Biochemist: Which surface of the bacterial UPF0045 protein CPE1503 does this nanobody cover?

Target: MDTCNVSLQILPSVEDSRLYEVVDKVIEYIESTGVKFEVGPMETTMEGKIDDLLEIVKKSQEICIEEGAGRVISIVKIDYKKGGVTMDEKVGKYR

Starting nanobody: EVQLVESGGGLVQPGRSLTLSCAASGFSFDYSTMGWYRQAPGKQRELVALIAYARIDYADSVKGRFTISRDNAKNSIYLQMNSLRPEDTALYYCAKARLRTYDPSDVIYIYWGQGTQVTVSS

In silico complex, binder last:
């Protein structure tokens, strides 16, 4: 499959004082995968092959559980097009 | 507190091999981005190799000669340096980095070890 964009807003059920700490561990994991990514105020957007990006979503939920979340809600958006899409073609002019 | 302790440096002849080790503590290691940097006298510190959960990057000057590896059970990274050359002479630093983007030169911050000297000379 061609390059797609996947956004992830991960919502772990943890104490409020730990929320950003747990989310930051997910972001650090995403960084560690080497995919192209952009951290936004509501979600992190990734760019790559769909199977790789969905595996990252799955692992991100597992990280939250390992960090003590009682429950994790993940909101995922996928932008897929034959021939591929990039984040730069959508938002590059605003940077 | 982040602590990075390098070992394994020394004086070696050209063409020989050396293995550097770095023991890390004070942070969650498994998904951290770790690396080796080096600084020769009078030069700026430069990236040698970077290792994260699912990526490895090498500087062009060391590709094929150096191998970075990690052992999450020991909270450690290693640099196997083969076919050493005089231009590899430098102080080698273990590092914990946070990257701003996938570009390994685009960092938010780096924590440094004290460094271990590697000298390649006849």
């Amino acid at each position: 499959m061609d390059t797609c964009n996947v956004s992830l807003q991960i919502l772990p059920s943890v104490e409020d004082s730990r929320l950003y700490e747990v989310v930051d561990k997910v972001i650090e994991y995403i960084e560690s995968t080497g995919v192209k990514f952009e951290v936004g105020p509501m979600e992190t957007t990734m760019e790559g092959k769909i199977d790789d990006l969905l595996e990252i979503v799955k692992k991100s939920q597992e990280i939250c559980i390992e960090e003590g979340a009682g429950r994790v809600i993940s909101i995922v958006k996928i932008d897929y097009k034959k021939g591929g899409v990039t984040m730069d073609e959508k938002v590059g002019k605003y940077r | 507190e982040v602590q990075l302790v390098e070992s394994g440096g020394g004086l070696v002849q050209p063409g020989r091999s050396l293995t550097l080790s770095c023991a890390a503590s004070g942070f969650s290691f498994d998904y951290s981005t770790m690396g080796w940097y080096r600084q020769a006298p009078g030069k700026q510190r430069e990236l040698v190799a970077l290792i994260a959960y699912a990526r490895i990057d090498y500087a062009d000057s060391v590709k094929g000669r150096f191998t970075i590896s990690r052992d999450n059970a020991k909270n450690s990274i290693y640099l196997q340096m083969n076919s050493l050359r005089p231009e590899d002479t430098a102080l080698y630093y273990c590092a914990k980095a946070r990257l701003r983007t996938y570009d390994p030169s685009d960092v938010i911050y780096i924590y440094w070890g004290q460094g271990t000297q590697v000298t390649v000379s006849s």

Structural biologist: Mainly an acidic helix, from D24 to T33, with the following loop and strand and part of a second helix. Numbering runs sequentially along each chain, without an antibody scheme. All structures and binding changes here are computational predictions, not observations.

Biochemist: Call the best design so far the template. What does R55E do in CDR2?

Structural biologist: It is predicted to bind much more weakly. Binder R55 rests against target G34, whereas with glutamate the nanobody cannot be placed reliably. A negative charge may be unwelcome beside this acidic surface.

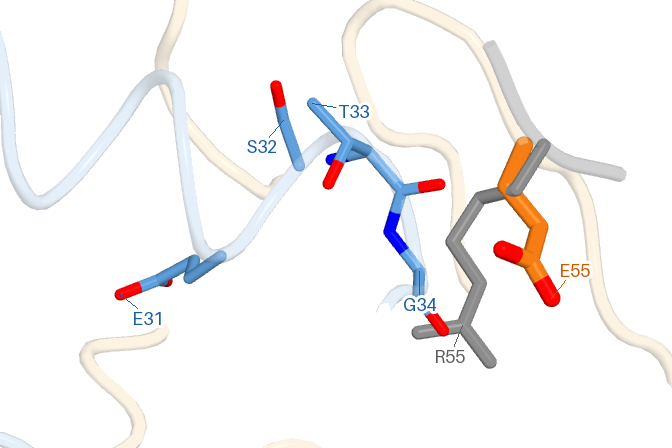
R55E near target E31 to G34, with the old side chain gray, the new one orange and target residues blue. Here and below, any dashes link polar atoms that lie close in one sampled model; the discussion ignores those that don't recur across predictions.

Biochemist: What about Y53K/T101S?

Structural biologist: The pair is predicted to improve binding and becomes the template. In CDR2, Y53 lay against target Y29 and S32, while lysine only grazes that serine. In CDR3, T101 brushed target F37, while serine settles against target E38. This design alone cannot apportion the credit.

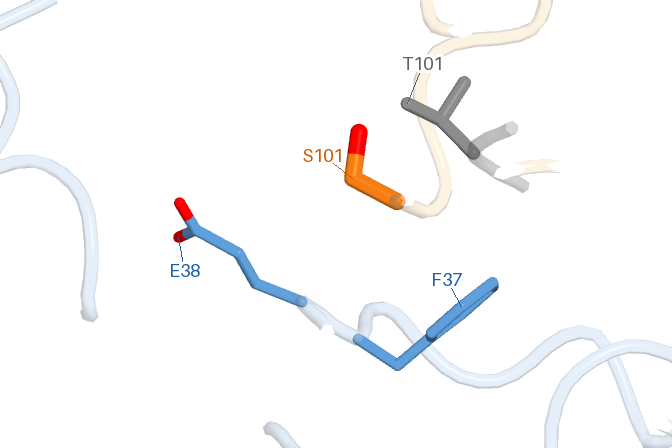
T101S beside target F37 and E38.

Biochemist: And V107Y, further along CDR3?

Structural biologist: It outperforms the template in silico and is carried forward. Neither side chain keeps a contact with the target, so the contacts leave the gain unexplained.

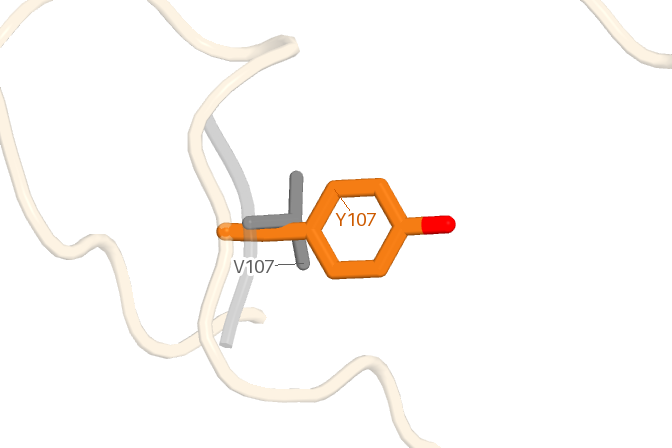
V107Y, with no target residue close enough to draw.

Biochemist: How does S101W fare?

Structural biologist: It is predicted to impair binding severely. Tryptophan keeps the contact with target E38 and reaches target R95, but binder Y31 and R98 lose their packing against target S32 and E31, respectively. Accommodating the large ring may shift the rest of the interface.

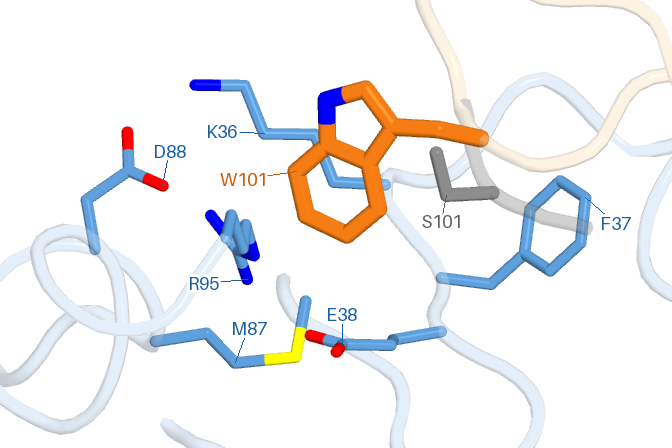
S101W among target K36, F37, E38 and R95.

Biochemist: What happens with T33N in CDR1?

Structural biologist: Much weaker binding is predicted. Binder T33 only skims target E31, yet asparagine leaves no dependable bound arrangement. Threonine's small, branched shape may matter more than that light contact suggests.

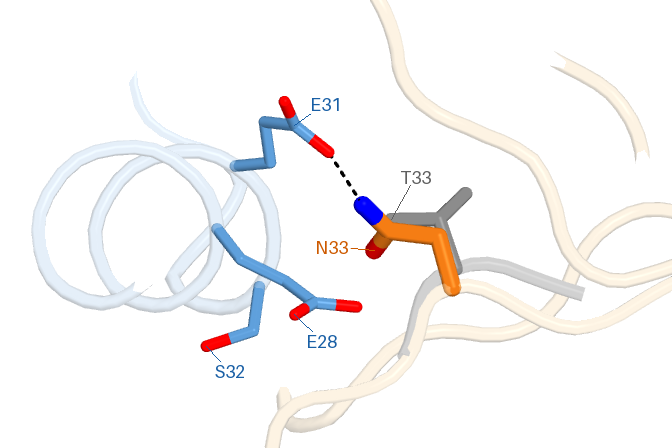
T33N near target E28, E31 and S32.

Biochemist: And I56T/I110V?

Structural biologist: This design underperforms by a wide margin in silico. Neither position, in CDR2 and CDR3 respectively, holds a target contact before or after. The isoleucines might support the loops, but the contacts offer no explanation.

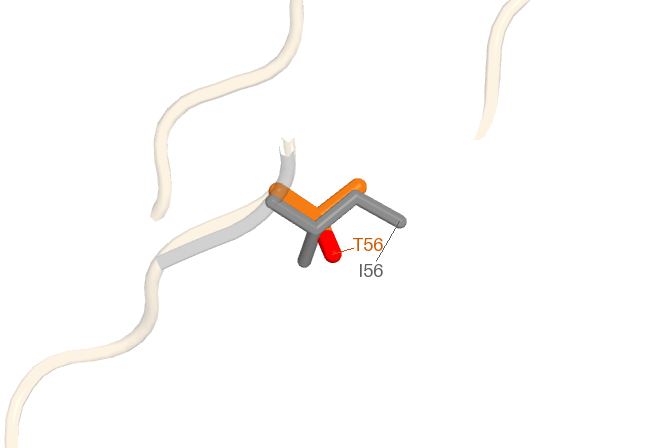
I56T, with no target residue within drawing range.

Biochemist: What does Y31P/K96N do?

Structural biologist: It is predicted to bind far more weakly. Y31 in CDR1 spans target E28, Y29, S32 and I63, of which proline retains only E28. In CDR3, asparagine gives up the salt bridge from K96 to target E28. Either the lost aromatic surface or the lost charge could be responsible, or both.

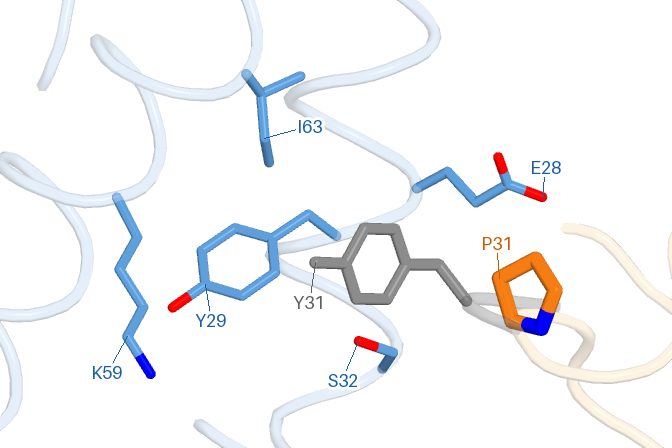
Y31P facing target E28, Y29, S32, K59 and I63.

Biochemist: How about A54T in CDR2?

Structural biologist: It is predicted to impair binding greatly. Like alanine, threonine makes a main-chain hydrogen bond with target S32 and leans on target T33, and it adds hydrogen bonds to the backbone of both. Those contacts do not explain the loss, though branching may strain such a close approach.

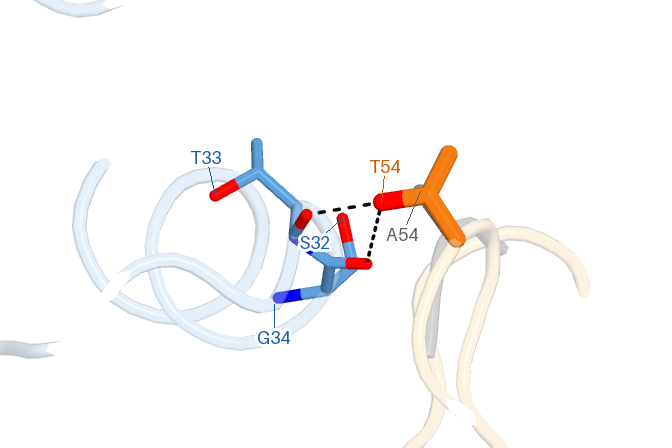
A54T beside target S32, T33 and G34.

Biochemist: What if K53Y restores the starting tyrosine?

Structural biologist: That underperforms in silico. Tyrosine regains target Y29 and S32, but binder Y31 loses its packing against target E28 and S32, as does binder R98 against target E31. This isolates lysine as the preferred residue here, perhaps because the two binder tyrosines compete for one patch.

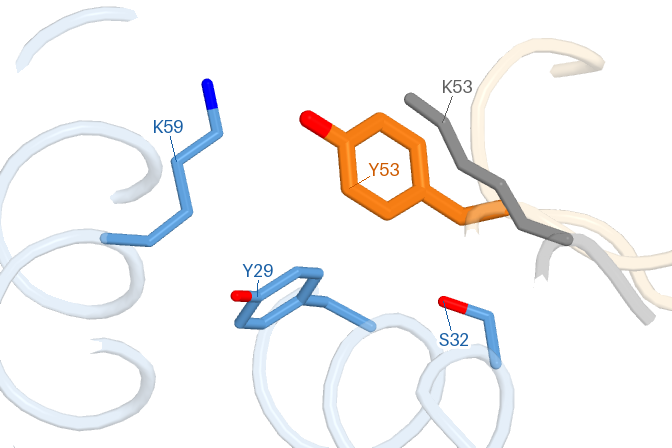
K53Y near target Y29, S32 and K59.

Biochemist: And T33K in the binder?

Structural biologist: It is predicted to bind much more weakly. Threonine's glancing contact with target E31 gives way to a complex with no trustworthy placement. Lysine would complement the glutamate's charge, but may lack room.

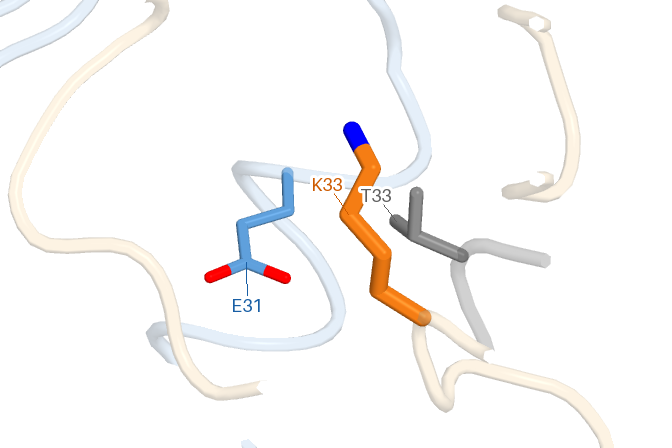
T33K beside target E31.

Biochemist: What about L99N/Y102S in CDR3?

Structural biologist: The pair underperforms badly in silico. In the template, the backbone of L99 hydrogen-bonds to target E31, while Y102 covers target G34 through F37 and pairs its main chain with that of F37. No reliable complex remains afterwards. Losing nonpolar surface is a plausible cause, but the replacements cannot be judged separately.

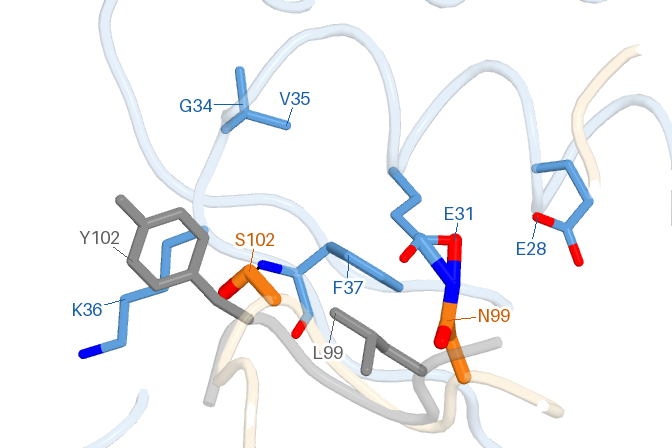
L99N/Y102S with target E28, E31 and G34 to F37.

Biochemist: How does A52G fare in CDR2?

Structural biologist: Weaker binding is predicted. Alanine sits against target S32, which glycine hardly reaches. New hydrogen bonds appear elsewhere, but binder Y31 and R98 lose some packing, suggesting that the methyl group helps seat the nanobody on the helix.

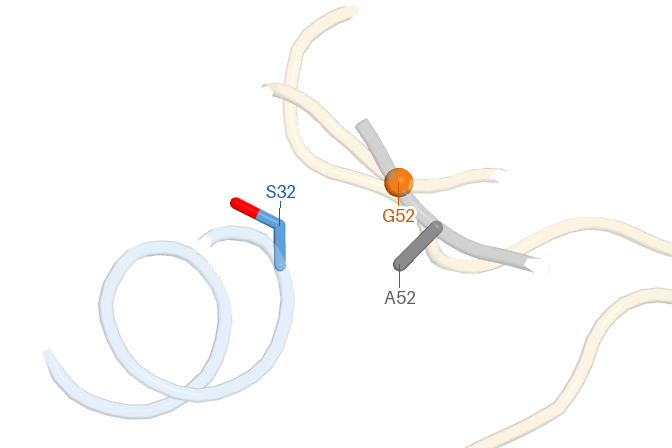
A52G next to target S32.

Biochemist: And A97I in CDR3?

Structural biologist: It is predicted to bind more tightly, and joins the template. Both side chains merely brush target E31, but binder L99 now nestles against that glutamate. Isoleucine may help indirectly by shaping the loop.

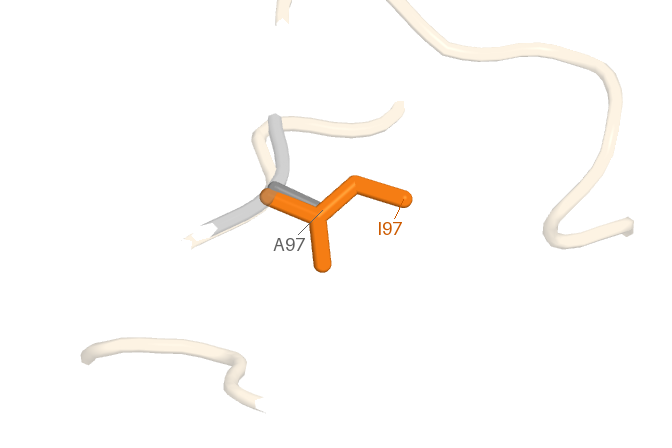
A97I, with no target residue near enough to show.

Biochemist: What does S101T/Y102F do?

Structural biologist: It is predicted to impair binding. Threonine still meets target E38, and phenylalanine preserves tyrosine's contacts with target G34 through F37, including the main-chain hydrogen bond. However, binder L99 loses its packing against target E31. Either the added methyl or the missing hydroxyl might nudge CDR3.

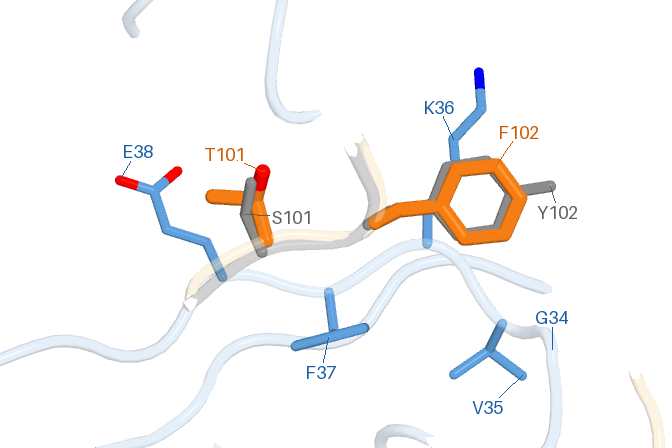
S101T/Y102F along target G34 to E38.

Biochemist: How about S32R in the binder's CDR1?

Structural biologist: It underperforms heavily in silico. Serine scarcely reaches target E28, while arginine lies against it and forms a salt bridge. Meanwhile binder K96 loses its own bridge to E28, and binder R98 its packing against target E31. The new charge seems to displace an existing partner.

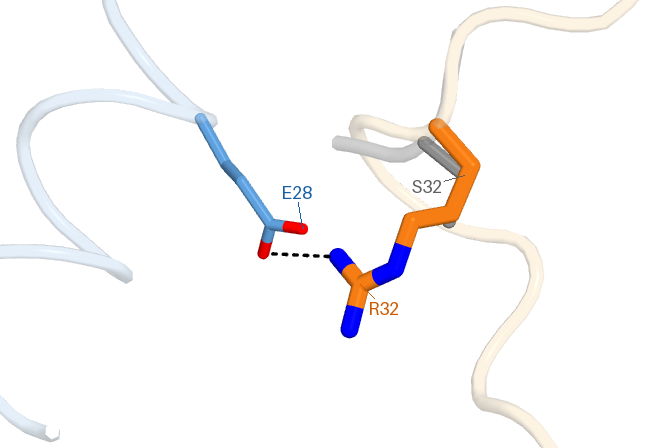
S32R beside target E28.

Biochemist: And T33R next door?

Structural biologist: Far weaker binding is predicted. Threonine lightly touches target E31 and S32, while arginine yields no credible placement. Asparagine, lysine and arginine all behave this way, which points to size or shape more than charge.

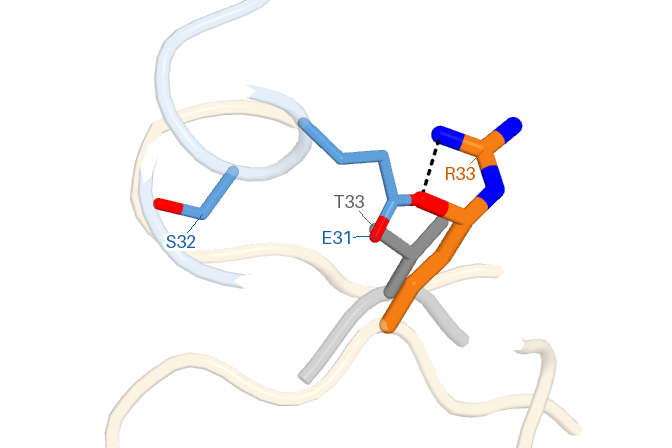
T33R near target E31 and S32.

Biochemist: What does K53Y do with I97 in the template?

Structural biologist: It is predicted to impair binding sharply. Where lysine grazes target S32, tyrosine presses against it and gains a main-chain hydrogen bond. But binder Y31 loses its packing there, as do binder R98 at target E31 and binder S101 at target E38. Again, a local gain appears to cost contacts elsewhere.

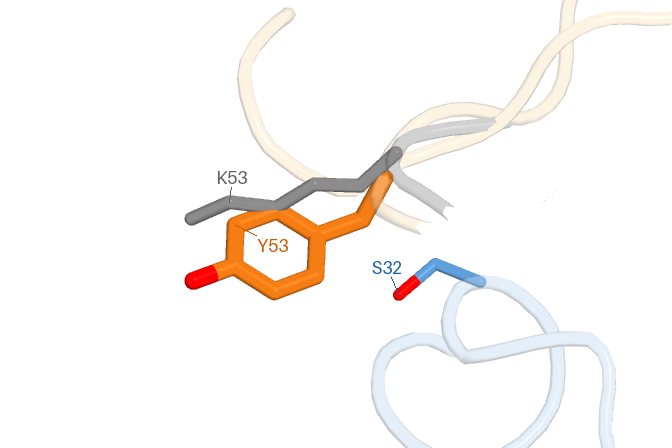
K53Y next to target S32.

Biochemist: And R98F in CDR3?

Structural biologist: This design is predicted to bind much more weakly. Arginine hydrogen-bonds to the backbone of target D24, lies along target E28 and E31, and forms a salt bridge with E31. Phenylalanine contacts target D24, I27 and E28 but supplies neither polar interaction, probably a poor exchange on an acidic helix.

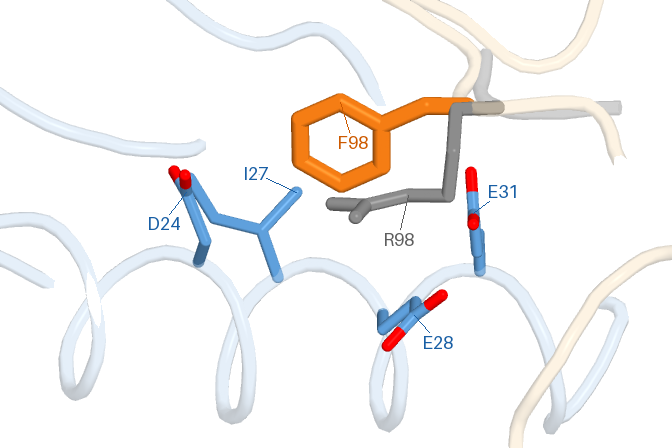
R98F among target D24, I27, E28 and E31.

Biochemist: Which design is best overall?

Structural biologist: The one carrying Y53K/A97I/T101S/V107Y. It is predicted to bind far more tightly than the start, with a confidently modelled interface.

Its sequence: EVQLVESGGGLVQPGRSLTLSCAASGFSFDYSTMGWYRQAPGKQRELVALIAKARIDYADSVKGRFTISRDNAKNSIYLQMNSLRPEDTALYYCAKIRLRSYDPSDYIYIYWGQGTQVTVSS

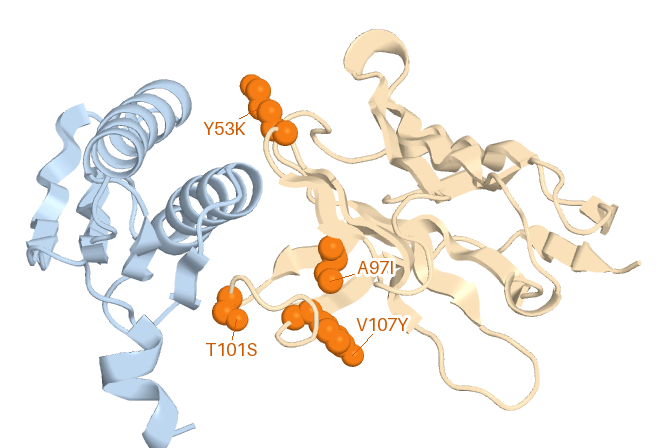
The whole final complex, with the target pale blue, the binder pale orange and the side chains that differ from the start as orange spheres.

Biochemist: So what does this target want from a binder?

Structural biologist: On the helix, the predictions favor well-placed positive charges, binder K96 for target E28 and binder R98 for target E31, with the aromatic binder Y31 across target E28, Y29 and S32. CDR2 fits best with alanines at 52 and 54, lysine over tyrosine at 53, and R55 against target G34.

Along the strand, they favor main-chain hydrogen bonds from binder R100 and Y102 to target V39 and F37, accompanied by nonpolar L99, small S101 and the Y102 ring, although binder positions 99 and 102 change only in paired replacements. The larger binder residues I97 and Y107 help despite little or no direct contact.

They disfavor longer side chains at binder T33, glutamate at binder 55, a bulky ring at binder 101, a rival for K96's salt bridge, and trimming binder I56 and I110 together. An added contact is no sign of tighter predicted binding, especially when established contacts are lost.